# Mutating a minibinder against a bacterial DUF6265 protein

The binder covered a stretch of strands and adjoining loops on a bacterial DUF6265 domain-containing protein. The strands presented aromatic and aliphatic side chains, one loop offered a tryptophan, and lysines and acidic residues lay among them.

Target sequence: MKTIRPTICFVLFITTALVHAATAQTQGSPPAEIKLVDLGFIAGLWQGELAGGLTEEHWSMPEGDNMMGMFRYVKEGKAIFYEFMLIEQTVNGPVLRLKHFNPGLIGWEEKAEVYSYPLLAFQPNNAVFERPDQQSRLTFQRTAGNTLLIVLEQKKPDGSQSKDEFKYTLKP

Starting binder sequence: EYGLDENGDPPFDPHEAQRAFFRFLEMVDERARENGEDEPDFSEEEVREYVEPYGSRQKEQFLELARAARSLD

Predicted complex (target, then binder):
Amino acid sequence: MKTIRPTICFVLFITTALVHAATAQTQGSPPAEIKLVDLGFIAGLWQGELAGGLTEEHWSMPEGDNMMGMFRYVKEGKAIFYEFMLIEQTVNGPVLRLKHFNPGLIGWEEKAEVYSYPLLAFQPNNAVFERPDQQSRLTFQRTAGNTLLIVLEQKKPDGSQSKDEFKYTLKP
Amino acid sequence: EYGLDENGDPPFDPHEAQRAFFRFLEMVDERARENGEDEPDFSEEEVREYVEPYGSRQKEQFLELARAARSLD
Repeated sequence: MKTIRPTICFVLFITTALVHAATAQTQGSPPAEIKLVDLGFIAGLWQGELAGGLTEEHWSMPEGDNMMGMFRYVKEGKAIFYEFMLIEQTVNGPVLRLKHFNPGLIGWEEKAEVYSYPLLAFQPNNAVFERPDQQSRLTFQRTAGNTLLIVLEQKKPDGSQSKDEFKYTLKP
Repeated sequence: EYGLDENGDPPFDPHEAQRAFFRFLEMVDERARENGEDEPDFSEEEVREYVEPYGSRQKEQFLELARAARSLD
């Protein structure tokens, strides 16, 4: 009767757990590698509806290291307010910048008061822009050939969060 | 608290003014539908009550938006 003794299994597991403290920032393509041509999915004349009014947003194709955006809200035949936007190429990636206006181009923001949203994350047809203080985030998603979703996420003063969706259809 | 402006108000946030305005209009539209009204309406007093918790710049901008959106005969 032959007794087989198992060979001693070598159980030297040196488990080095490398914890990536910044895993929340590790996504798809790094923002510094993204060029404005990659954001071309945003370009077009977009139309939607919100609160019984027309929302209209127009984005240019990239040219001269920028994309221009403009927005208007029209209710009962009157323009209520406008927004002018830029997506500008920087060495650290694209940055979204914007200002708001009443009719007659009467600005809401002071001359030097500009809201800047660096690109945070990118995937094909999906771009996330976020203020450096992390209080406001804008996501652009091409949901189909003729549809664009823009999501605005904000932290409110009471510490709660809000989410608003602008659902757009490409205007011929 | 931290982050107050020189007047003791929260910093101006244009997207919060915009958001609050759209929420107010949605509320007014829903009320009009529930009452069978052809066109939504609201008063300036109602607007002032709605924006009472906001800082002065956000209140001022919201009031301008609301006045522009108000139906006039």

All structures and effects on binding described here were computed, and none was measured.

The 73-residue minibinder met this surface mainly through helices 1 and 3. Each variant carried mutations in the binder alone and was compared with the parent sequence, meaning the best design up to that point.

1. Changing proline 14 to glutamate, arginine 19 to serine and glutamate 39 to asparagine was expected to give a weaker binder. In helix 1, Pro14 had rested against target His100, Trp108 and Tyr115. Binder Arg19 and Glu39 had sat near like charges, target Lys156 and Glu76 respectively. Any relief of repulsion may have been outweighed by lost packing, but the variant could not be placed reliably on the target.

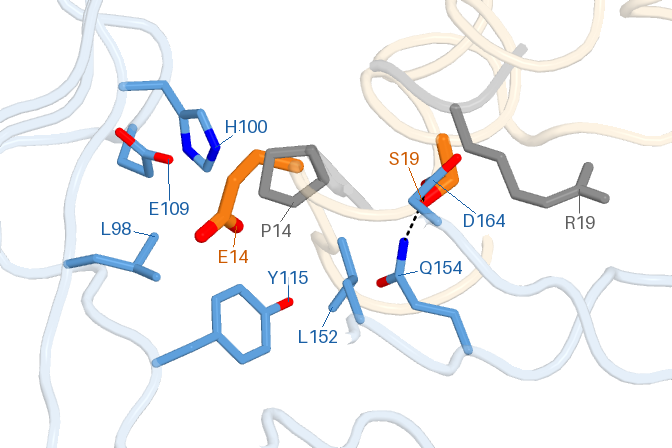
Proline 14 to glutamate and arginine 19 to serine near target His100, Tyr115 and Asp164, with old side chains gray, new ones orange and target residues blue. These views use one predicted model apiece and draw its polar contacts as dashes; some don't hold up in repeat predictions, and the text doesn't count them.

2. With phenylalanine 21 to tyrosine, glutamine 61 to arginine and serine 71 to threonine, the design was expected to be a weaker binder. Binder Phe21 had contacted target Tyr73 and Ile80, while Gln61 in helix 3 had hydrogen-bonded to target Asn102 and leaned on Trp108. Binder Ser71 was peripheral. No dependable complex emerged, though an added hydroxyl or a longer, charged side chain could have disturbed these fits.

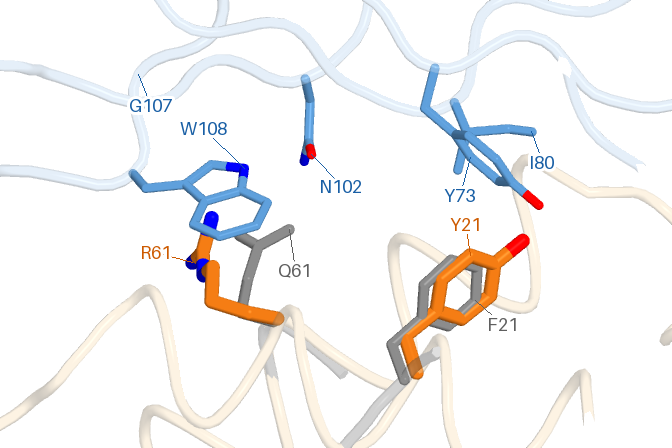
Phenylalanine 21 to tyrosine and glutamine 61 to arginine, with target Tyr73, Ile80, Asn102 and Trp108.

3. Aspartate 29 to tyrosine, on its own, was predicted to make a weaker binder. Asp29 in helix 1 had formed a salt bridge with target Lys75. A bulky neutral ring cannot supply that charge pairing, which was a plausible cause, although the variant's position on the target was uncertain.

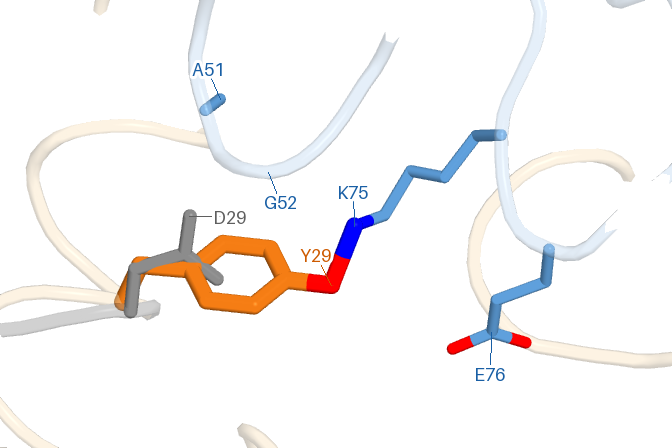
Aspartate 29 to tyrosine beside target Lys75 and Glu76.

4. Combining arginine 23 to leucine, aspartate 29 to glycine and arginine 57 to glutamate was expected to produce a far weaker binder. Arg57 in helix 3 had paired with target Glu113 and hydrogen-bonded to the backbone of target Trp108, whereas binder Arg23 had only grazed the surface. The new contacts were unresolved, but neither glycine at 29 nor a reversed charge at 57 could have kept the original salt bridge.

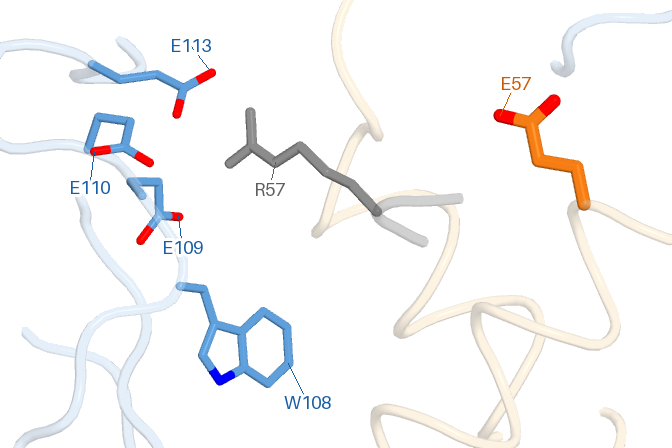
Arginine 57 to glutamate near target Trp108 and Glu113, with the variant superimposed on the parent's pose.

5. Proline 14 to glutamine, glutamine 18 to glutamate and phenylalanine 22 to tyrosine yielded what was expected to be a much weaker binder. In helix 1, Gln18 had lain against target Phe81, and Phe22 against target Leu50, Tyr73, Phe81 and Phe166. Burying a charge or hydroxyl on such an oily patch can be costly, though no trustworthy arrangement was available to support that reading.

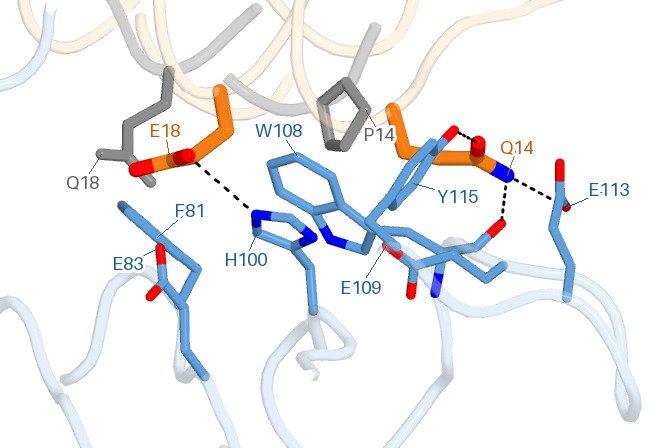
Proline 14 to glutamine and glutamine 18 to glutamate, with target Phe81, Glu83, His100 and Trp108.

6. The variant carrying phenylalanine 12 to tyrosine, phenylalanine 22 to leucine and arginine 57 to glutamate was expected to be a far weaker binder. The binder's loop residue Phe12 had touched target Trp108. This variant had no well-defined placement, so the altered rings could not be separated from the repeated charge reversal at 57.

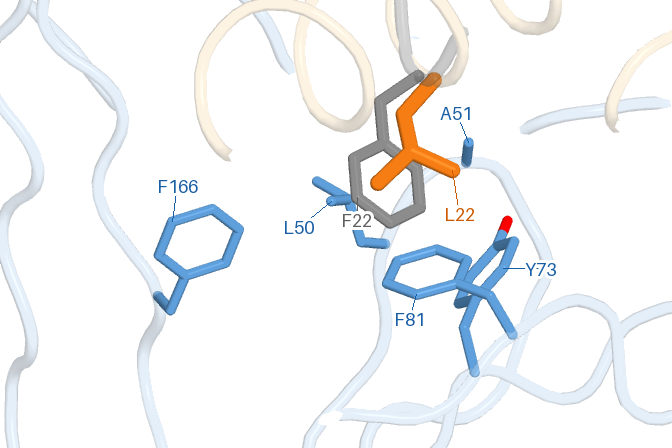
Phenylalanine 22 to leucine among target Leu50, Tyr73, Phe81 and Phe166.

7. For arginine 19 to leucine, glutamate 26 to arginine and aspartate 29 to leucine, the prediction was a much weaker binder. Along helix 1, Arg19 had contacted target Ser162 and Asp164, and Glu26 had met target Ala51. Losing the salt bridge to target Lys75 may have contributed, but the complex was too uncertain to interpret.

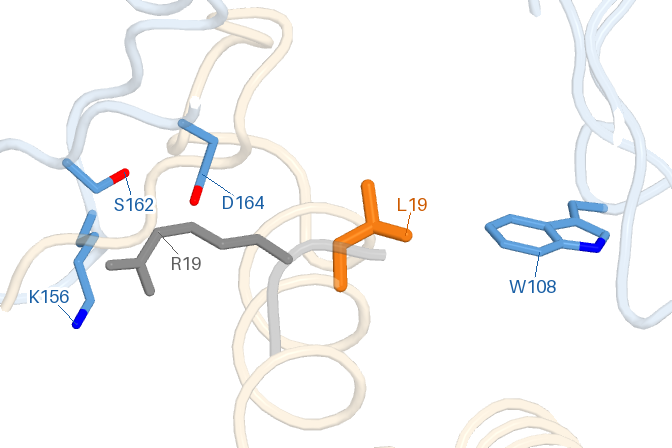
Arginine 19 to leucine near target Lys156, Ser162 and Asp164, with the variant overlaid on the parent's pose.

8. Alanine 17 to valine was expected to make a stronger binder. Ala17 in helix 1 had scarcely reached target Trp108, whereas valine packed against it, and binder His15 gained a hydrogen bond to target Glu83. The two extra methyl groups probably filled space beside the indole ring. This variant became the parent sequence.

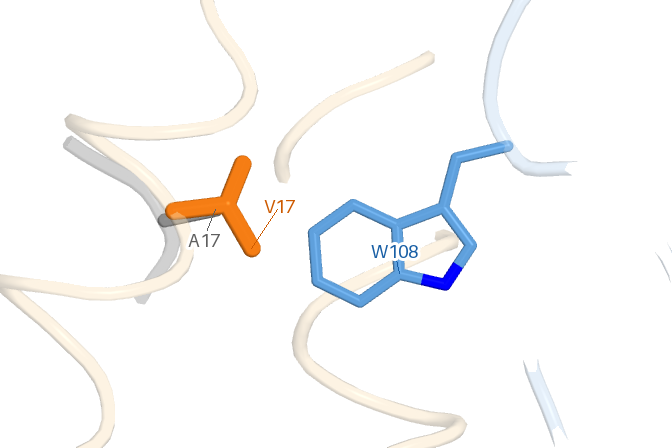
Alanine 17 to valine beside target Trp108.

9. Together, proline 14 to arginine, leucine 25 to valine and glutamate 30 to threonine were expected to give a far weaker binder. Binder Leu25 had contacted target Ala51, Tyr73 and Lys75, while binder Glu30 had no consistent partner. A long, charged arginine may have fitted poorly into proline's aromatic surroundings, but no reliable geometry was obtained.

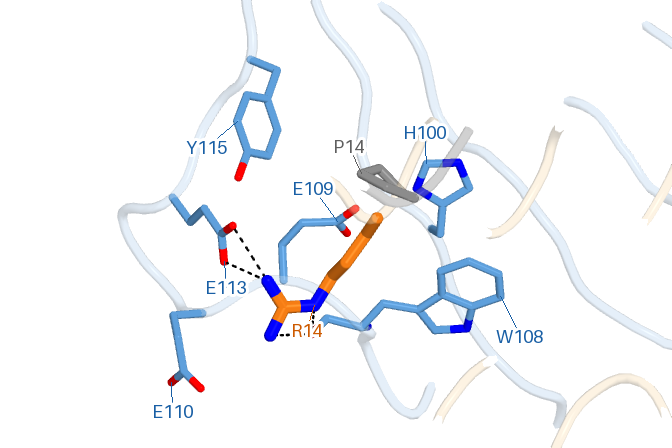
Proline 14 to arginine, with target His100, Trp108 and Tyr115.

10. Leucine 25 to valine alone left predicted binding about the same. The shorter side chain kept target Ala51 and Lys75 but no longer reached Tyr73, and binder His15 and Ala68 lost hydrogen bonds. This tolerance suggested that the previous variant's decline involved its other mutations. The parent sequence retained leucine.

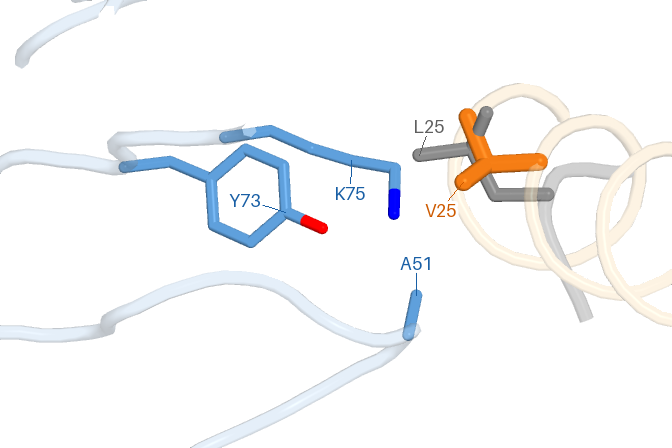
Leucine 25 to valine near target Ala51, Tyr73 and Lys75.

11. Mutating arginine 57 to leucine was expected to yield a far weaker binder. The salt bridge to target Glu113 and the hydrogen bond to the Trp108 backbone both vanished, and leucine found no lasting contact. Consistent with both glutamate variants, this implied a need for arginine's reach, positive charge and hydrogen-bond donors.

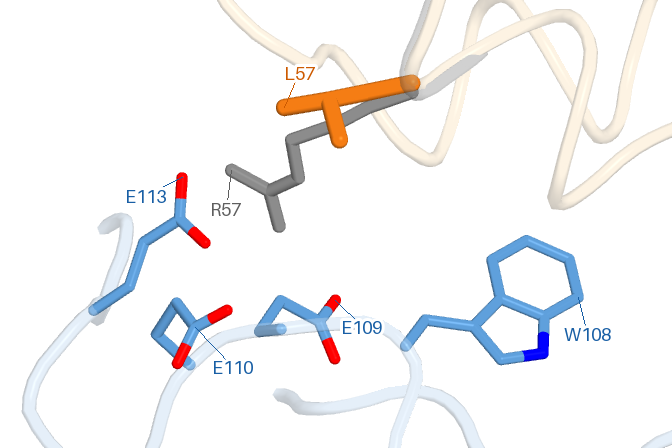
Arginine 57 to leucine beside target Trp108 and Glu113.

12. With leucine 25 to valine, glutamate 64 to glutamine and alanine 68 to asparagine, the design was expected to be a stronger binder. In helix 3, Ala68 had touched target Ile80 and made a backbone hydrogen bond to Lys78. Asparagine instead hydrogen-bonded to target Asn102 and the Ile80 backbone, while packing against Ile80 and Pro103. Binder position 64 only brushed Asn102 before and after. An amide can both donate and accept hydrogen bonds, which seemed to suit position 68, but its effect was not isolated. All three mutations were carried forward.

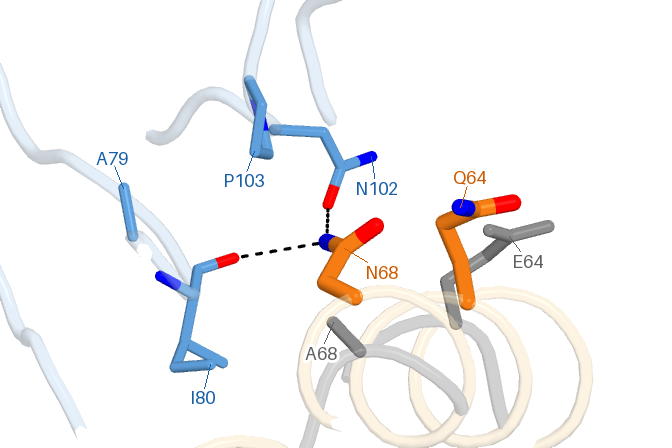
Alanine 68 to asparagine and glutamate 64 to glutamine, with target Ile80, Asn102 and Pro103.

13. Glutamate 34 to arginine, aspartate 38 to glutamate and alanine 69 to leucine were predicted to make a stronger binder. Ala69 in helix 3 had hardly met the target. Leucine lay against target Lys75, Glu76 and Ile80, with a backbone hydrogen bond to Lys78. Binder Arg70 gained a salt bridge to target Glu76, although it also approached the positive Lys78. Positions 34 and 38 made no stable contacts, so added packing was a plausible but unseparated contribution. All three mutations entered the parent sequence.

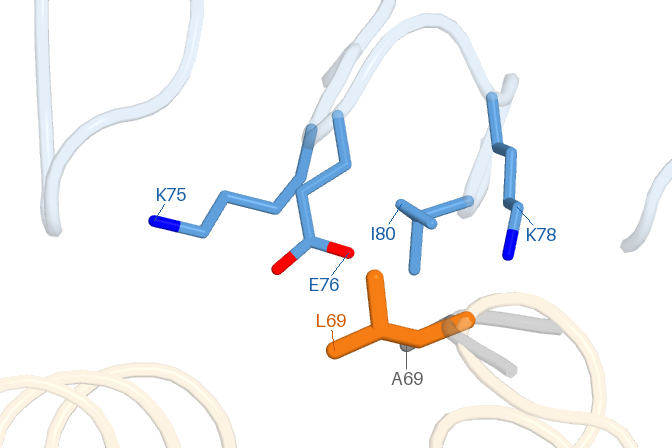
Alanine 69 to leucine among target Lys75, Glu76, Lys78 and Ile80.

14. After proline 14 to methionine, glutamine 18 to phenylalanine and aspartate 29 to glutamate, a much weaker binder was expected. Binder Phe18 reached beyond target Phe81 to His100, Trp108 and Leu152, and binder Glu29 preserved the salt bridge. However, Met14 lacked proline's contact with target His100, binder Phe12 lost target Trp108, and binder His15 lost target Gln154. The larger residues may have displaced their neighbors, so the parent sequence's fit was perhaps already snug.

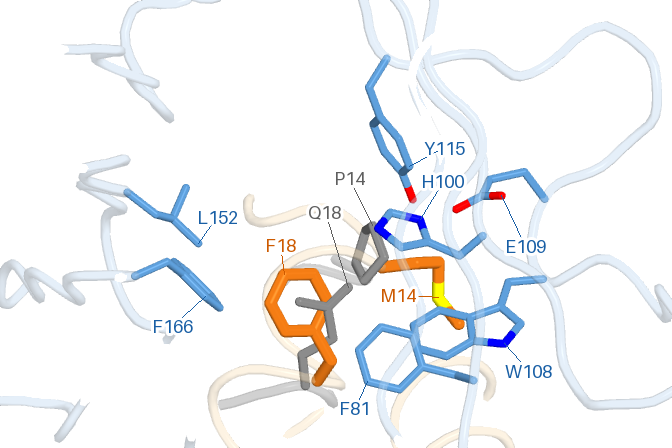
Glutamine 18 to phenylalanine and proline 14 to methionine, with target Phe81, His100, Trp108 and Tyr115.

15. Leucine 65 to tyrosine was expected to give a weaker binder. Leu65 in helix 3 had spanned target Ile80, Phe81 and Trp108. Tyrosine kept the first two but lost Trp108, as did binder Val17. The rigid ring apparently disrupted packing around the tryptophan, despite a new hydrogen bond from binder Gln18 to target Glu83.

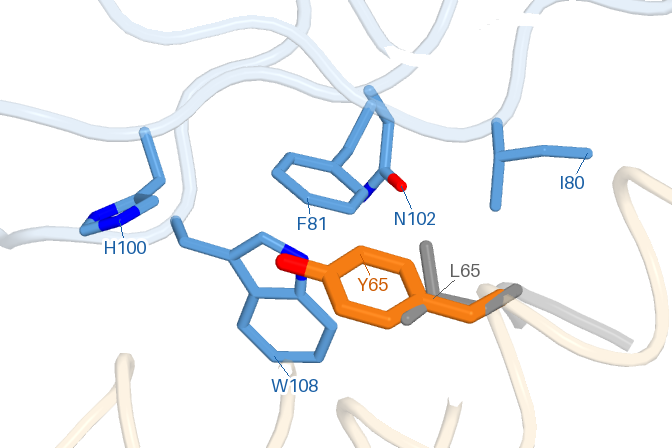
Leucine 65 to tyrosine near target Ile80, Phe81 and Trp108.

16. The variant with glutamine 18 to histidine, phenylalanine 22 to isoleucine and glutamate 26 to arginine was expected to be a weaker binder. Binder His18 hydrogen-bonded to target Glu83, and binder Arg26 paired with target Asp164. Yet Ile22 gave up target Ala51, Tyr73 and Phe81, and binder Pro14 and His15 also lost packing. The new polar bonds seemingly failed to compensate.

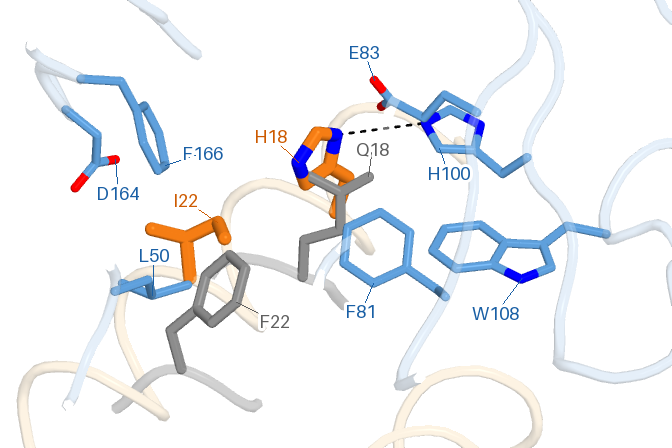
Glutamine 18 to histidine and phenylalanine 22 to isoleucine, with target Leu50, Phe81, Glu83 and Phe166.

The best design was variant 13, expected to be a far stronger binder than the start. It had acquired Val17, Val25, Arg34, Glu38, Gln64, Asn68 and Leu69.

Final binder sequence: EYGLDENGDPPFDPHEVQRAFFRFVEMVDERARRNGEEEPDFSEEEVREYVEPYGSRQKEQFLQLARNLRSLD

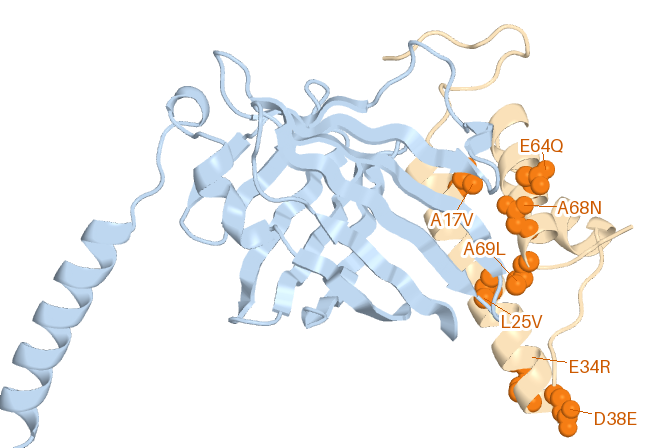
The final complex, with the target pale blue, the binder pale orange and side chains that differ from the start as orange spheres.

The predictions favored a binder that surrounded target Trp108 with compact nonpolar side chains and matched the nearby charges. Single mutations gave the clearest support for valine at 17, leucine at 65, arginine at 57 facing target Glu113, and aspartate at 29 facing target Lys75. Position 25 accepted leucine or valine.

Combined mutations pointed, less firmly, to keeping binder Pro14 against the target's rings, Gln18 and Phe22 against target Phe81, and Gln61 beside target Asn102. They also favored an amide at 68 and a leucine at 69, both near target Ile80. The predictions disfavored removing the charges at 29 and 57, placing tyrosine at 65, and gaining new contacts at the expense of existing packing along helix 1.